Researcher: The target is thermostable hemolysin from Alcaligenaceae.

Target sequence: MPHTKLLALPPGLSVASPSSTSVASLHVHAPDDPMRARIESYIRQRYQQRFGASVHEWLPTLVSVQRDGEIMAAAGYRGAADPLFLERYLAAPIEKYLLDEGAPVARGRIVEAGQFAAIRPGAGRLLVPLLARHLHQQGFEWAVSTLTRELHQRFMRMGLAHQPLCVATADHLSEQERADWGTYYAHGPQVFAGRLHAILARFPEHAA

Starting nanobody sequence: EVQLVESGGGLVQAGGSLRLSCVASGIDIKDDELAWYRQPPGNERDWVATIEDEFTNYADSVKGRFTVSRDNAKNTLYLQMNSLEPEDTATYYCWDSDRDIWGQGTLVTVSS

Predicted structure:
């Protein structure tokens, strides 16, 4: 019963901003995209700020939500046709954890999303529906992510349906990898899965 | 039922101070991303301040004069406003950006 819509603002707020006439849009950044380095810097800055982490390996596709030339939020994703980073935390391949009516989900329908970054307040409410729509249009049905306790709680407050799969421990990381992650694992990360159609149903209409 | 209710607005002379409160009911705001916005008469809504975990951020126009804080025991977000200027005249709103819940606002008028 999510009655929260992208357009559901208090009455006095609808006339408050010239930027309410501008539209946030999703931009896709492959590794050779001219703007890719700017998006990487945005994500790196957030990870350094929150965790003291040094991000060296990037998801193959990055996205950004932009409005009036400003980056509002960013993320990355990887389809499960290739091995997923988060599979290192699992005892079995990801599709064994995702059962549709008792059967495994095909790997081609699974996407890992990660490297979430947003500095401006409320930018996650723009990123989540836009990214979910994009991923659904690419043929994915399940999104899986490693979420810190804080980001998981934020997704819960946003009303996003997702289920835990396992704790994400640093036990499988080399000493150098652990150093690169700073304090990240102190934030209790876990692997979660959610269905893209359920996310989209929570946000039935968005600006883009 | 979840509600955010602002209070503490009023008329104040330039150079004065006010403290705004935003009391939450129906939710625990302890870990939420919370923000203050303001809407000057006839103008767009402007971001003022944000609090998330131990981090606070401020718009340049209020930095050094305004302080956002949270009292978890009272489930209340605060905005301390010092050295007020006539340009600070606005309706001030609190916002739980994770839940997309706004308060109804409290009017602050700064007279010269």
């Amino acid at each position: 019963m999510p009655h929260t819509k992208l357009l559901a603002l208090p009455p006095g707020l609808s006339v408050a901003s010239p930027s309410s006439t501008s539209v946030a849009s999703l931009h896709v950044h492959a590794p050779d995209d001219p703007m890719r380095a700017r998006i990487e810097s945005y994500i790196r800055q957030r990870y350094q700020q929150r965790f003291g982490a040094s991000v060296h390996e990037w998801l193959p596709t990055l996205v950004s939500v932009q409005r009036d030339g400003e980056i509002m939020a960013a993320a990355g994703y990887r389809g499960a046709a290739d091995p997923l980073f988060l599979e290192r935390y699992l005892a079995a391949p990801i599709e064994k954890y995702l059962l549709d009516e008792g059967a495994p989900v095909a790997r081609g329908r699974i996407v890992e999303a990660g490297q979430f970054a947003a500095i401006r307040p409320g930018a996650g409410r723009l990123l989540v529906p836009l990214l979910a729509r994009h991923l659904h249009q690419q043929g994915f049905e399940w999104a899986v992510s490693t979420l810190t306790r804080e980001l998981h709680q934020r997704f819960m407050r946003m009303g996003l349906a997702h289920q835990p799969l396992c704790v994400a421990t640093a036990d499988h990381l080399s000493e150098q990898e652990r150093a690169d992650w700073g304090t990240y694992y102190a934030h209790g990360p876990q692997v979660f899965a959610g269905r893209l159609h359920a996310i989209l149903a929570r946000f039935p209409e968005h600006a883009a | 039922e979840v509600q955010l209710v602002e209070s503490g607005g009023g008329l104040v002379q330039a150079g004065g101070s006010l403290r705004l409160s935003c009391v939450a009911s129906g939710i625990d705001i302890k870990d939420d991303e919370l923000a203050w916005y303001r809407q000057p008469p006839g103008n767009e809504r402007d971001w003022v301040a944000t609090i998330e975990d131990e981090f606070t951020n401020y718009a340049d126009s209020v930095k050094g004069r305004f302080t956002v804080s949270r009292d978890n025991a009272k489930n209340t977000l605060y905005l301390q406003m010092n050295s007020l200027e006539p340009e600070d005249t606005a309706t001030y709103y609190c916002w739980d950006s994770d839940r997309d819940i706004w308060g109804q606002g409290t009017l602050v008028t700064v007279s010269s």

Modeller: Every structure and binding outcome here is computed, and none is measured.

Researcher: Is S97L, in the binder's CDR3, predicted to be beneficial, detrimental or neutral?

Modeller: Strongly detrimental. Ser97 only grazes the target's Pro121, Gly122 and Arg125, and with leucine no reliable complex emerges. There may be too little room for a larger side chain. The starting design remains the reference.

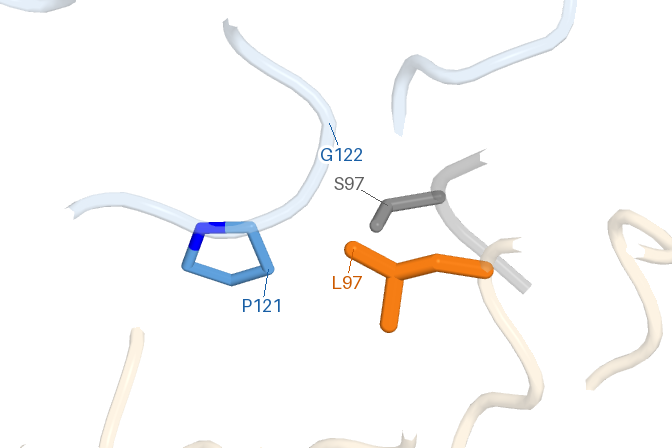
S97L near target Pro121 and Gly122, with the old side chain gray, the new one orange and target residues blue. Dashes in these pictures mark polar contacts in a single prediction; the description keeps to bonds found in a majority of the models.

Researcher: Does E33V+W95D, in CDR1 and CDR3, reduce predicted affinity?

Modeller: Yes, sharply. Glu33 hydrogen-bonds to the target's Gly122 backbone and rests on Pro121, while Trp95 covers both residues. The variant cannot be placed reliably, and either mutation could be responsible.

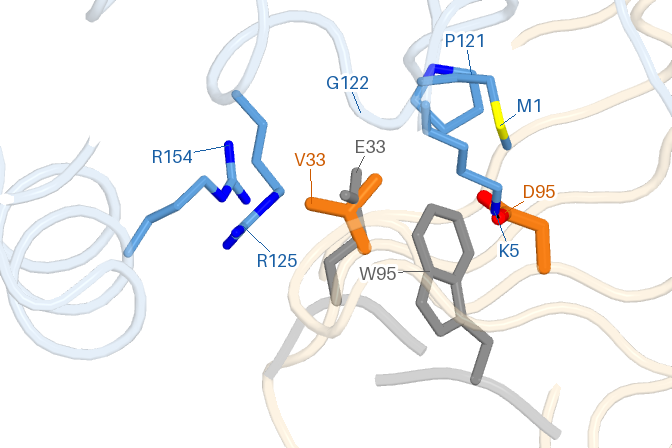
E33V+W95D near target Pro121, Gly122, Arg125 and Arg154.

Researcher: Which way does predicted affinity move with T50M, in CDR2?

Modeller: Upward. Thr50 hardly reaches the target's Pro121, whereas methionine lies against both it and Arg120. The longer, nonpolar side chain probably fills space beside this loop. Binder Trp102 also gains contact with target Gly12. This variant becomes the reference.

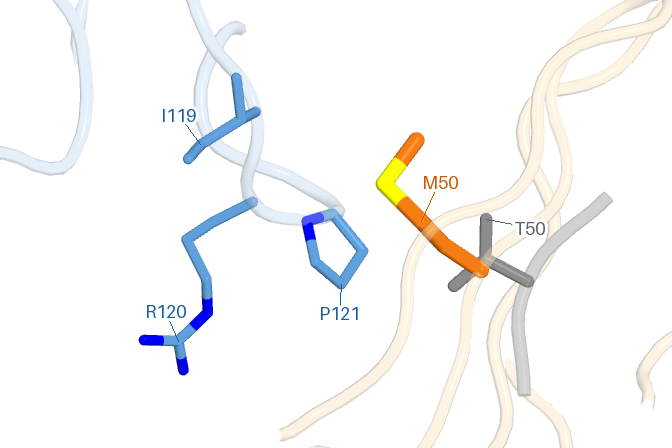
T50M beside target Ile119, Arg120 and Pro121.

Researcher: How do the predictions label N57M, also in CDR2?

Modeller: Strongly detrimental. Asn57 hydrogen-bonds to the target's Ile119 backbone. Methionine touches Ile119 but lacks the amide for that bond, a likely reason for the drop. Binder Met50 also loses target Arg120, and binder Trp102 loses target Gly12 and Leu13.

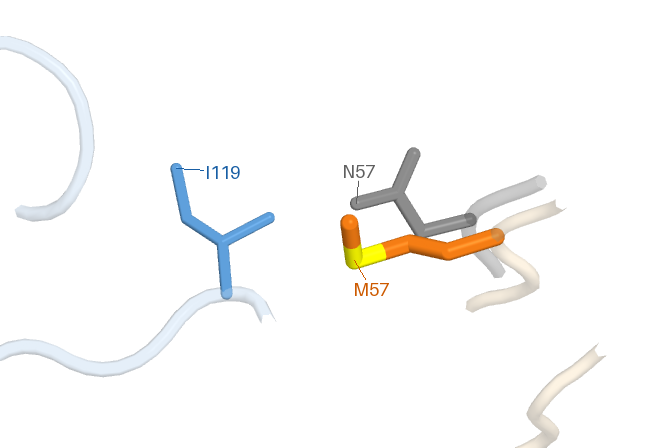
N57M beside target Ile119.

Researcher: Does M50T+D100Y, in CDR2 and CDR3, lower predicted affinity?

Modeller: Yes, greatly, leaving no dependable binding mode. It undoes the helpful methionine and removes the charge that pairs binder Asp100 with target Arg125. The tyrosine's own effect cannot be separated out.

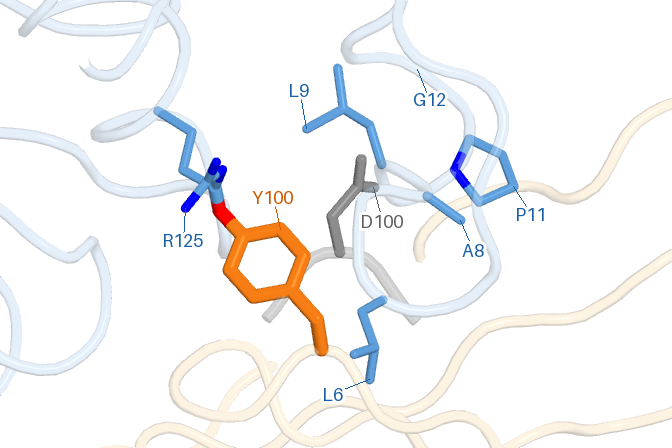
D100Y near target Leu9, Pro11, Gly12 and Arg125.

Researcher: Where does N57Q take predicted affinity?

Modeller: Downward. Glutamine keeps an amide but is longer, and here it rests against target Ile119 without the backbone hydrogen bond. Its reach seems mismatched to this pose. Binder Met50 and Trp102 also lose target Arg120 and Leu13, respectively.

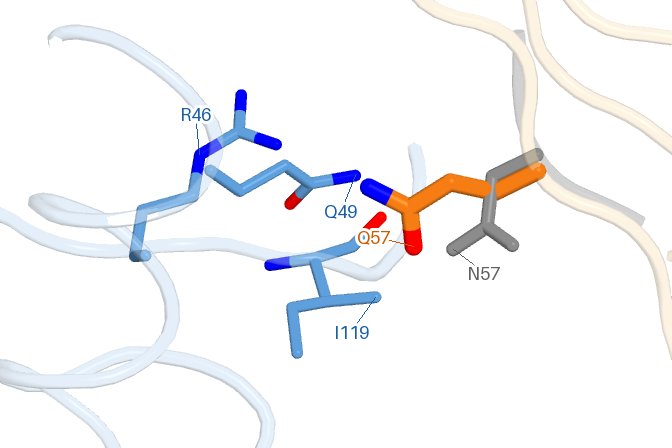
N57Q with target Arg46, Gln49 and Ile119.

Researcher: Is E33F expected to help, harm or do neither?

Modeller: It harms predicted binding severely. Phenylalanine could in principle lie against the target's Pro121, but cannot reproduce Glu33's hydrogen bond to the target's Gly122 backbone. That loss or the ring's bulk may explain why no convincing complex forms.

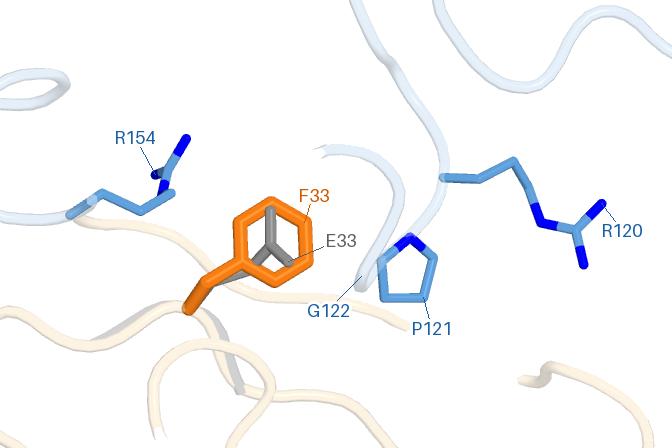
E33F overlaid on the reference pose, with target Arg120, Pro121, Gly122 and Arg154.

Researcher: Does A35F, in CDR1, weaken predicted binding?

Modeller: Yes, drastically. The small Ala35 already sits against target Pro121, so an aromatic ring probably crowds the loop. The variant's placement is too uncertain to describe new contacts.

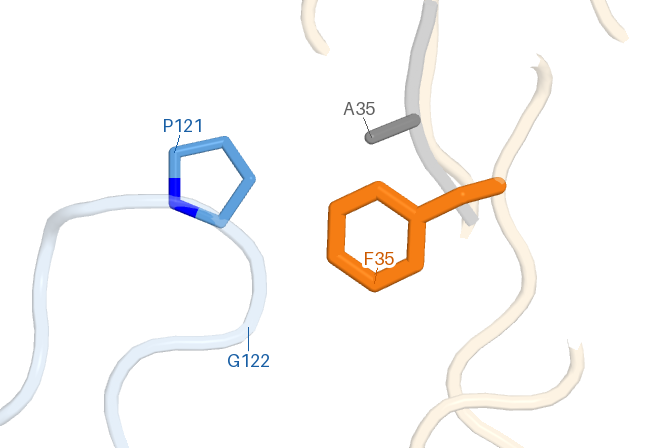
A35F near target Pro121 and Gly122.

Researcher: And which direction does modelled affinity take with A35S?

Modeller: Steeply downward. Serine only brushes target Pro121, and the binder shifts: its Tyr37 leaves that proline, and its Trp47 and Met50 leave target Arg120. A hydroxyl seems a poor partner for the nonpolar proline ring.

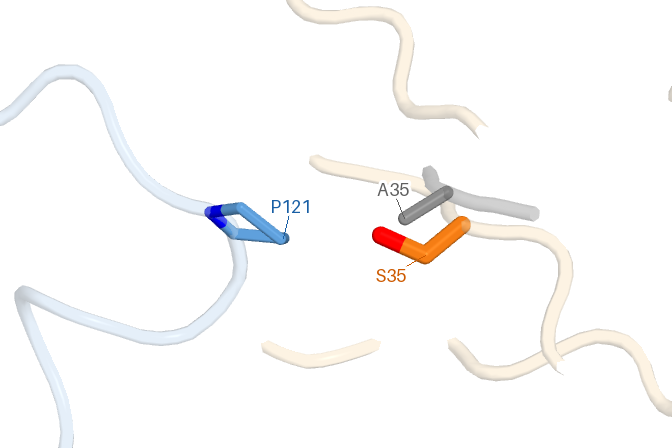
A35S beside target Pro121.

Researcher: Which predicted label fits D31E+A35I, both in CDR1?

Modeller: Beneficial. The longer Glu31 keeps the backbone hydrogen bond to target Arg157 and adds a salt bridge to Arg149. Ile35 maintains nonpolar contact with target Pro121. The pose shifts, giving binder Ser97 a backbone hydrogen bond to target Arg125, while binder Glu33 and Tyr37 leave the proline and Met50 leaves target Arg120. Neither mutation can be credited alone, and both join T50M in the reference.

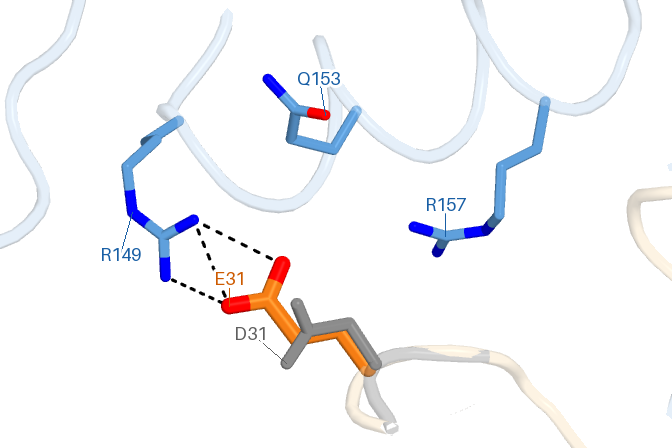
D31E with target Arg149, Gln153 and Arg157.

Researcher: On this reference, does N57Q reduce predicted affinity?

Modeller: No, it raises it. Asn57 now scarcely reaches target Ile119. With another shift in pose, glutamine restores the hydrogen bond to that backbone and also contacts Pro121. The length that seemed unsuitable earlier now appears to span the gap. N57Q joins the reference.

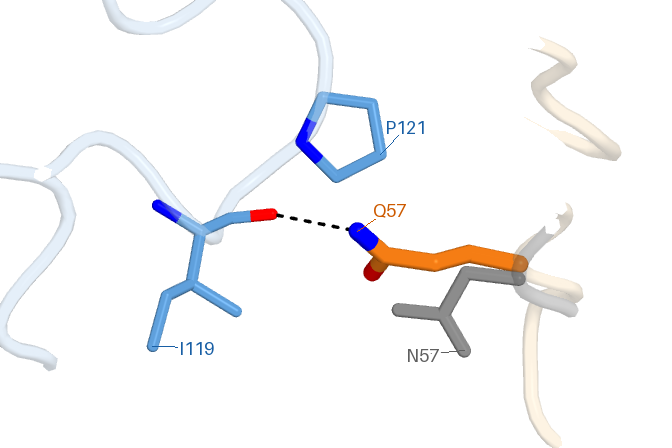
N57Q beside target Ile119 and Pro121.

Researcher: Which way does computed affinity go with D32E, in CDR1?

Modeller: Downward. Either acid lies against target Arg157 and forms a salt bridge with it. The pose moves and binder Asp98 gains target Met158, but these contacts do not explain the decline.

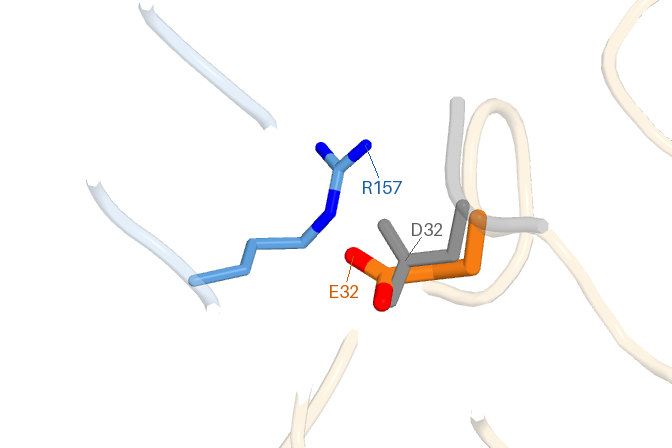
D32E beside target Arg157.

Researcher: Is S97D beneficial, detrimental or neutral in the predictions?

Modeller: Strongly detrimental. Where serine makes only glancing contact, aspartate hydrogen-bonds with target Gly122 and Arg125 and forms a salt bridge with Arg154. However, binder Glu33 loses its bond to target Gly122, and binder Phe55 leaves target Arg50. The larger residue may displace interactions worth more than those it adds.

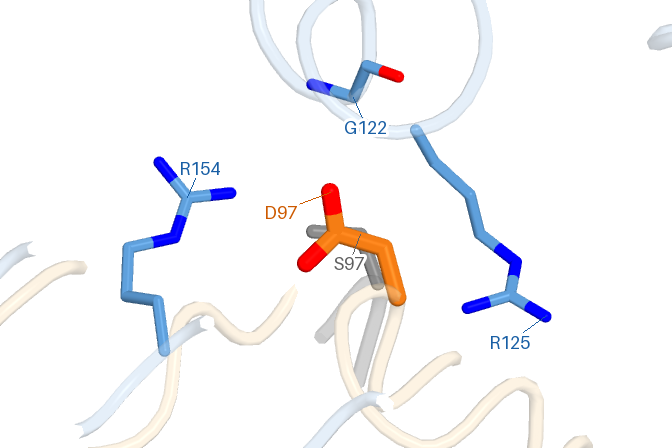
S97D among target Gly122, Arg125 and Arg154.

Researcher: Does D98T, in CDR3, lower expected affinity?

Modeller: Yes, by a wide margin. Asp98 forms salt bridges with Arg154 and Arg157 on a target helix. Threonine keeps the backbone hydrogen bond to target Arg125 and touches Arg157, but lacks the charge, probably the main cost. Binder Glu52 also loses its bridge to target Arg50, and a new one from binder Glu31 to target Arg157 does not compensate.

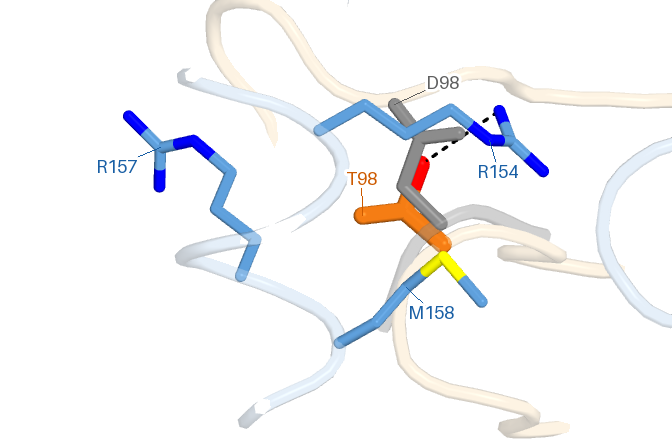
D98T near target Arg154, Arg157 and Met158.

Researcher: In which direction does Q57L move predicted affinity?

Modeller: Far downward. Leucine retains contact with target Pro121 but loses the Ile119 backbone bond. Binder Glu44 and Asp98 gain target Thr21 and Met158, respectively, yet as with methionine here, packing seems no substitute for that bond.

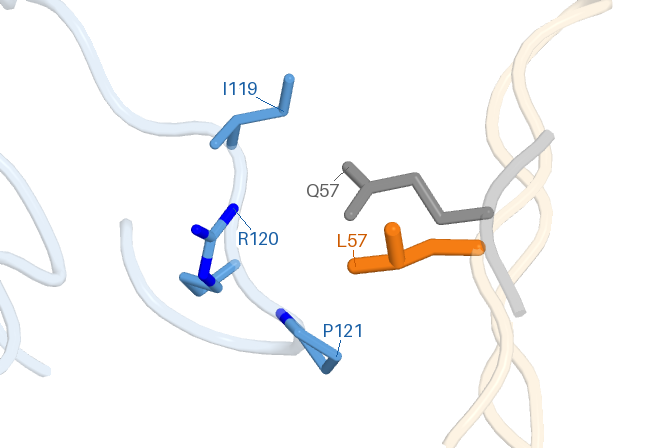
Q57L beside target Ile119, Arg120 and Pro121.

Researcher: What is the predicted verdict on D98S?

Modeller: Detrimental, though less so than threonine. Serine keeps the backbone bond to target Arg125 and touches both Arg154 and Arg157, but without salt bridges, again suggesting that charge matters. As the pose shifts, binder Glu31 trades its hydrogen bond with target Arg157 for one with Gln153, and binder Asp53 nears the like-charged target Glu150.

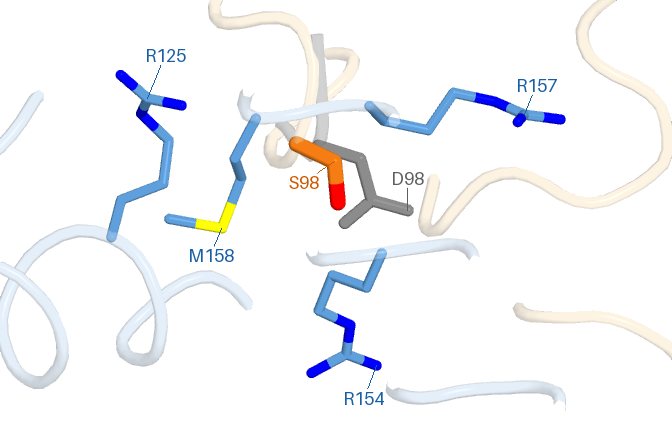
D98S with target Arg125, Arg154, Arg157 and Met158.

Researcher: Does E33W+E52Q, in CDR1 and CDR2, reduce modelled affinity?

Modeller: Yes, heavily, and no trustworthy pose remains. In the reference, Glu33 bonds to the target's Gly122 backbone and pairs with Arg154, while binder Glu52 pairs with target Arg50 and Arg154. Lost charge or tryptophan's bulk could be responsible, and the mutations cannot be judged separately.

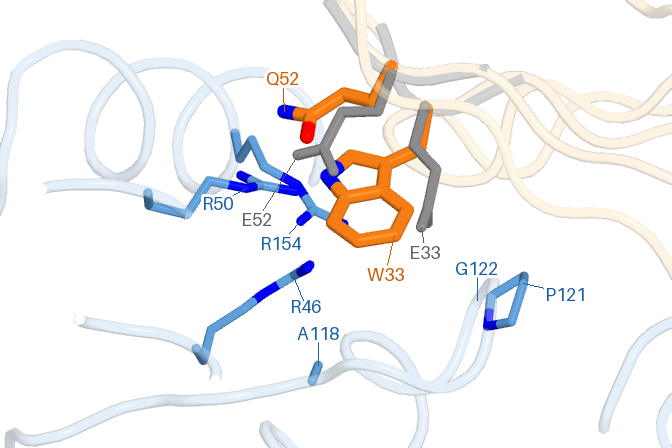
E33W+E52Q overlaid on the reference pose, near target Arg50, Pro121, Gly122 and Arg154.

Researcher: Where does predicted affinity go with I35S?

Modeller: Sharply downward. Serine gives up most of isoleucine's contact with target Pro121. The binder shifts, bringing its Glu33 onto that proline but taking Gln57 off it and Phe55 off target Arg50. As with A35S, the site appears to need a nonpolar surface.

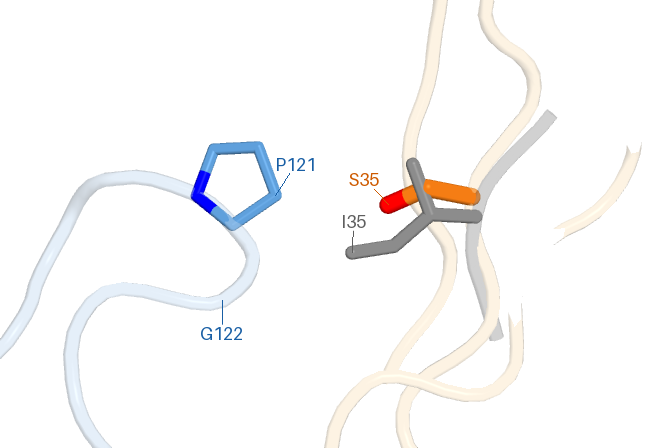
I35S near target Pro121 and Gly122.

Researcher: Which design comes out best overall?

Modeller: The one carrying D31E+A35I+T50M+N57Q. It is predicted to bind far better than the start, with a confidently modelled interface.

Final sequence: EVQLVESGGGLVQAGGSLRLSCVASGIDIKEDELIWYRQPPGNERDWVAMIEDEFTQYADSVKGRFTVSRDNAKNTLYLQMNSLEPEDTATYYCWDSDRDIWGQGTLVTVSS

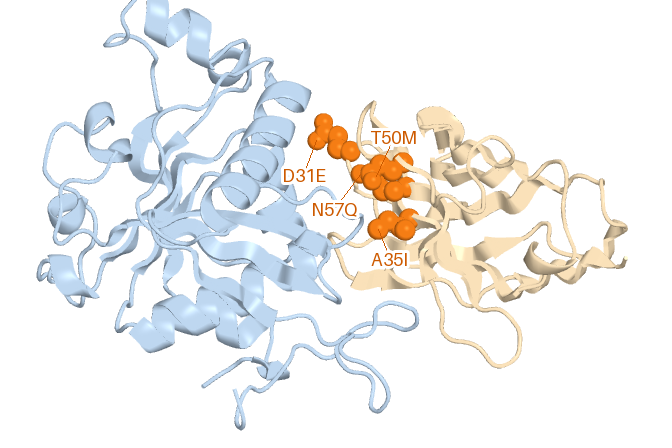
The final complex, with the target pale blue, the binder pale orange and side chains that differ from the start as orange spheres.

Researcher: What does this target want from a binder?

Modeller: The predictions favor nonpolar contact around the target's Pro121 and Gly122, supplied by binder Ile35, Trp47, Met50 and Trp95. They also favor hydrogen bonds to that loop's backbone, from binder Glu33 and from an amide at position 57 whose best length depends on the pose.

Around the loop, they favor acids facing the target's arginines. The clearest case is binder Asp98 against target Arg154 and Arg157. Binder Glu31, Asp32, Glu33, Glu52 and Asp100 also form salt bridges, though their individual worth is less certain.

They disfavor serine or phenylalanine at binder position 35, phenylalanine at 33, nonpolar replacements at 57, leucine or aspartate in place of Ser97, lengthening Asp32 and neutralizing Asp98. Added contacts can accompany weaker predicted binding, so each gain needs weighing against what the rest of the interface loses.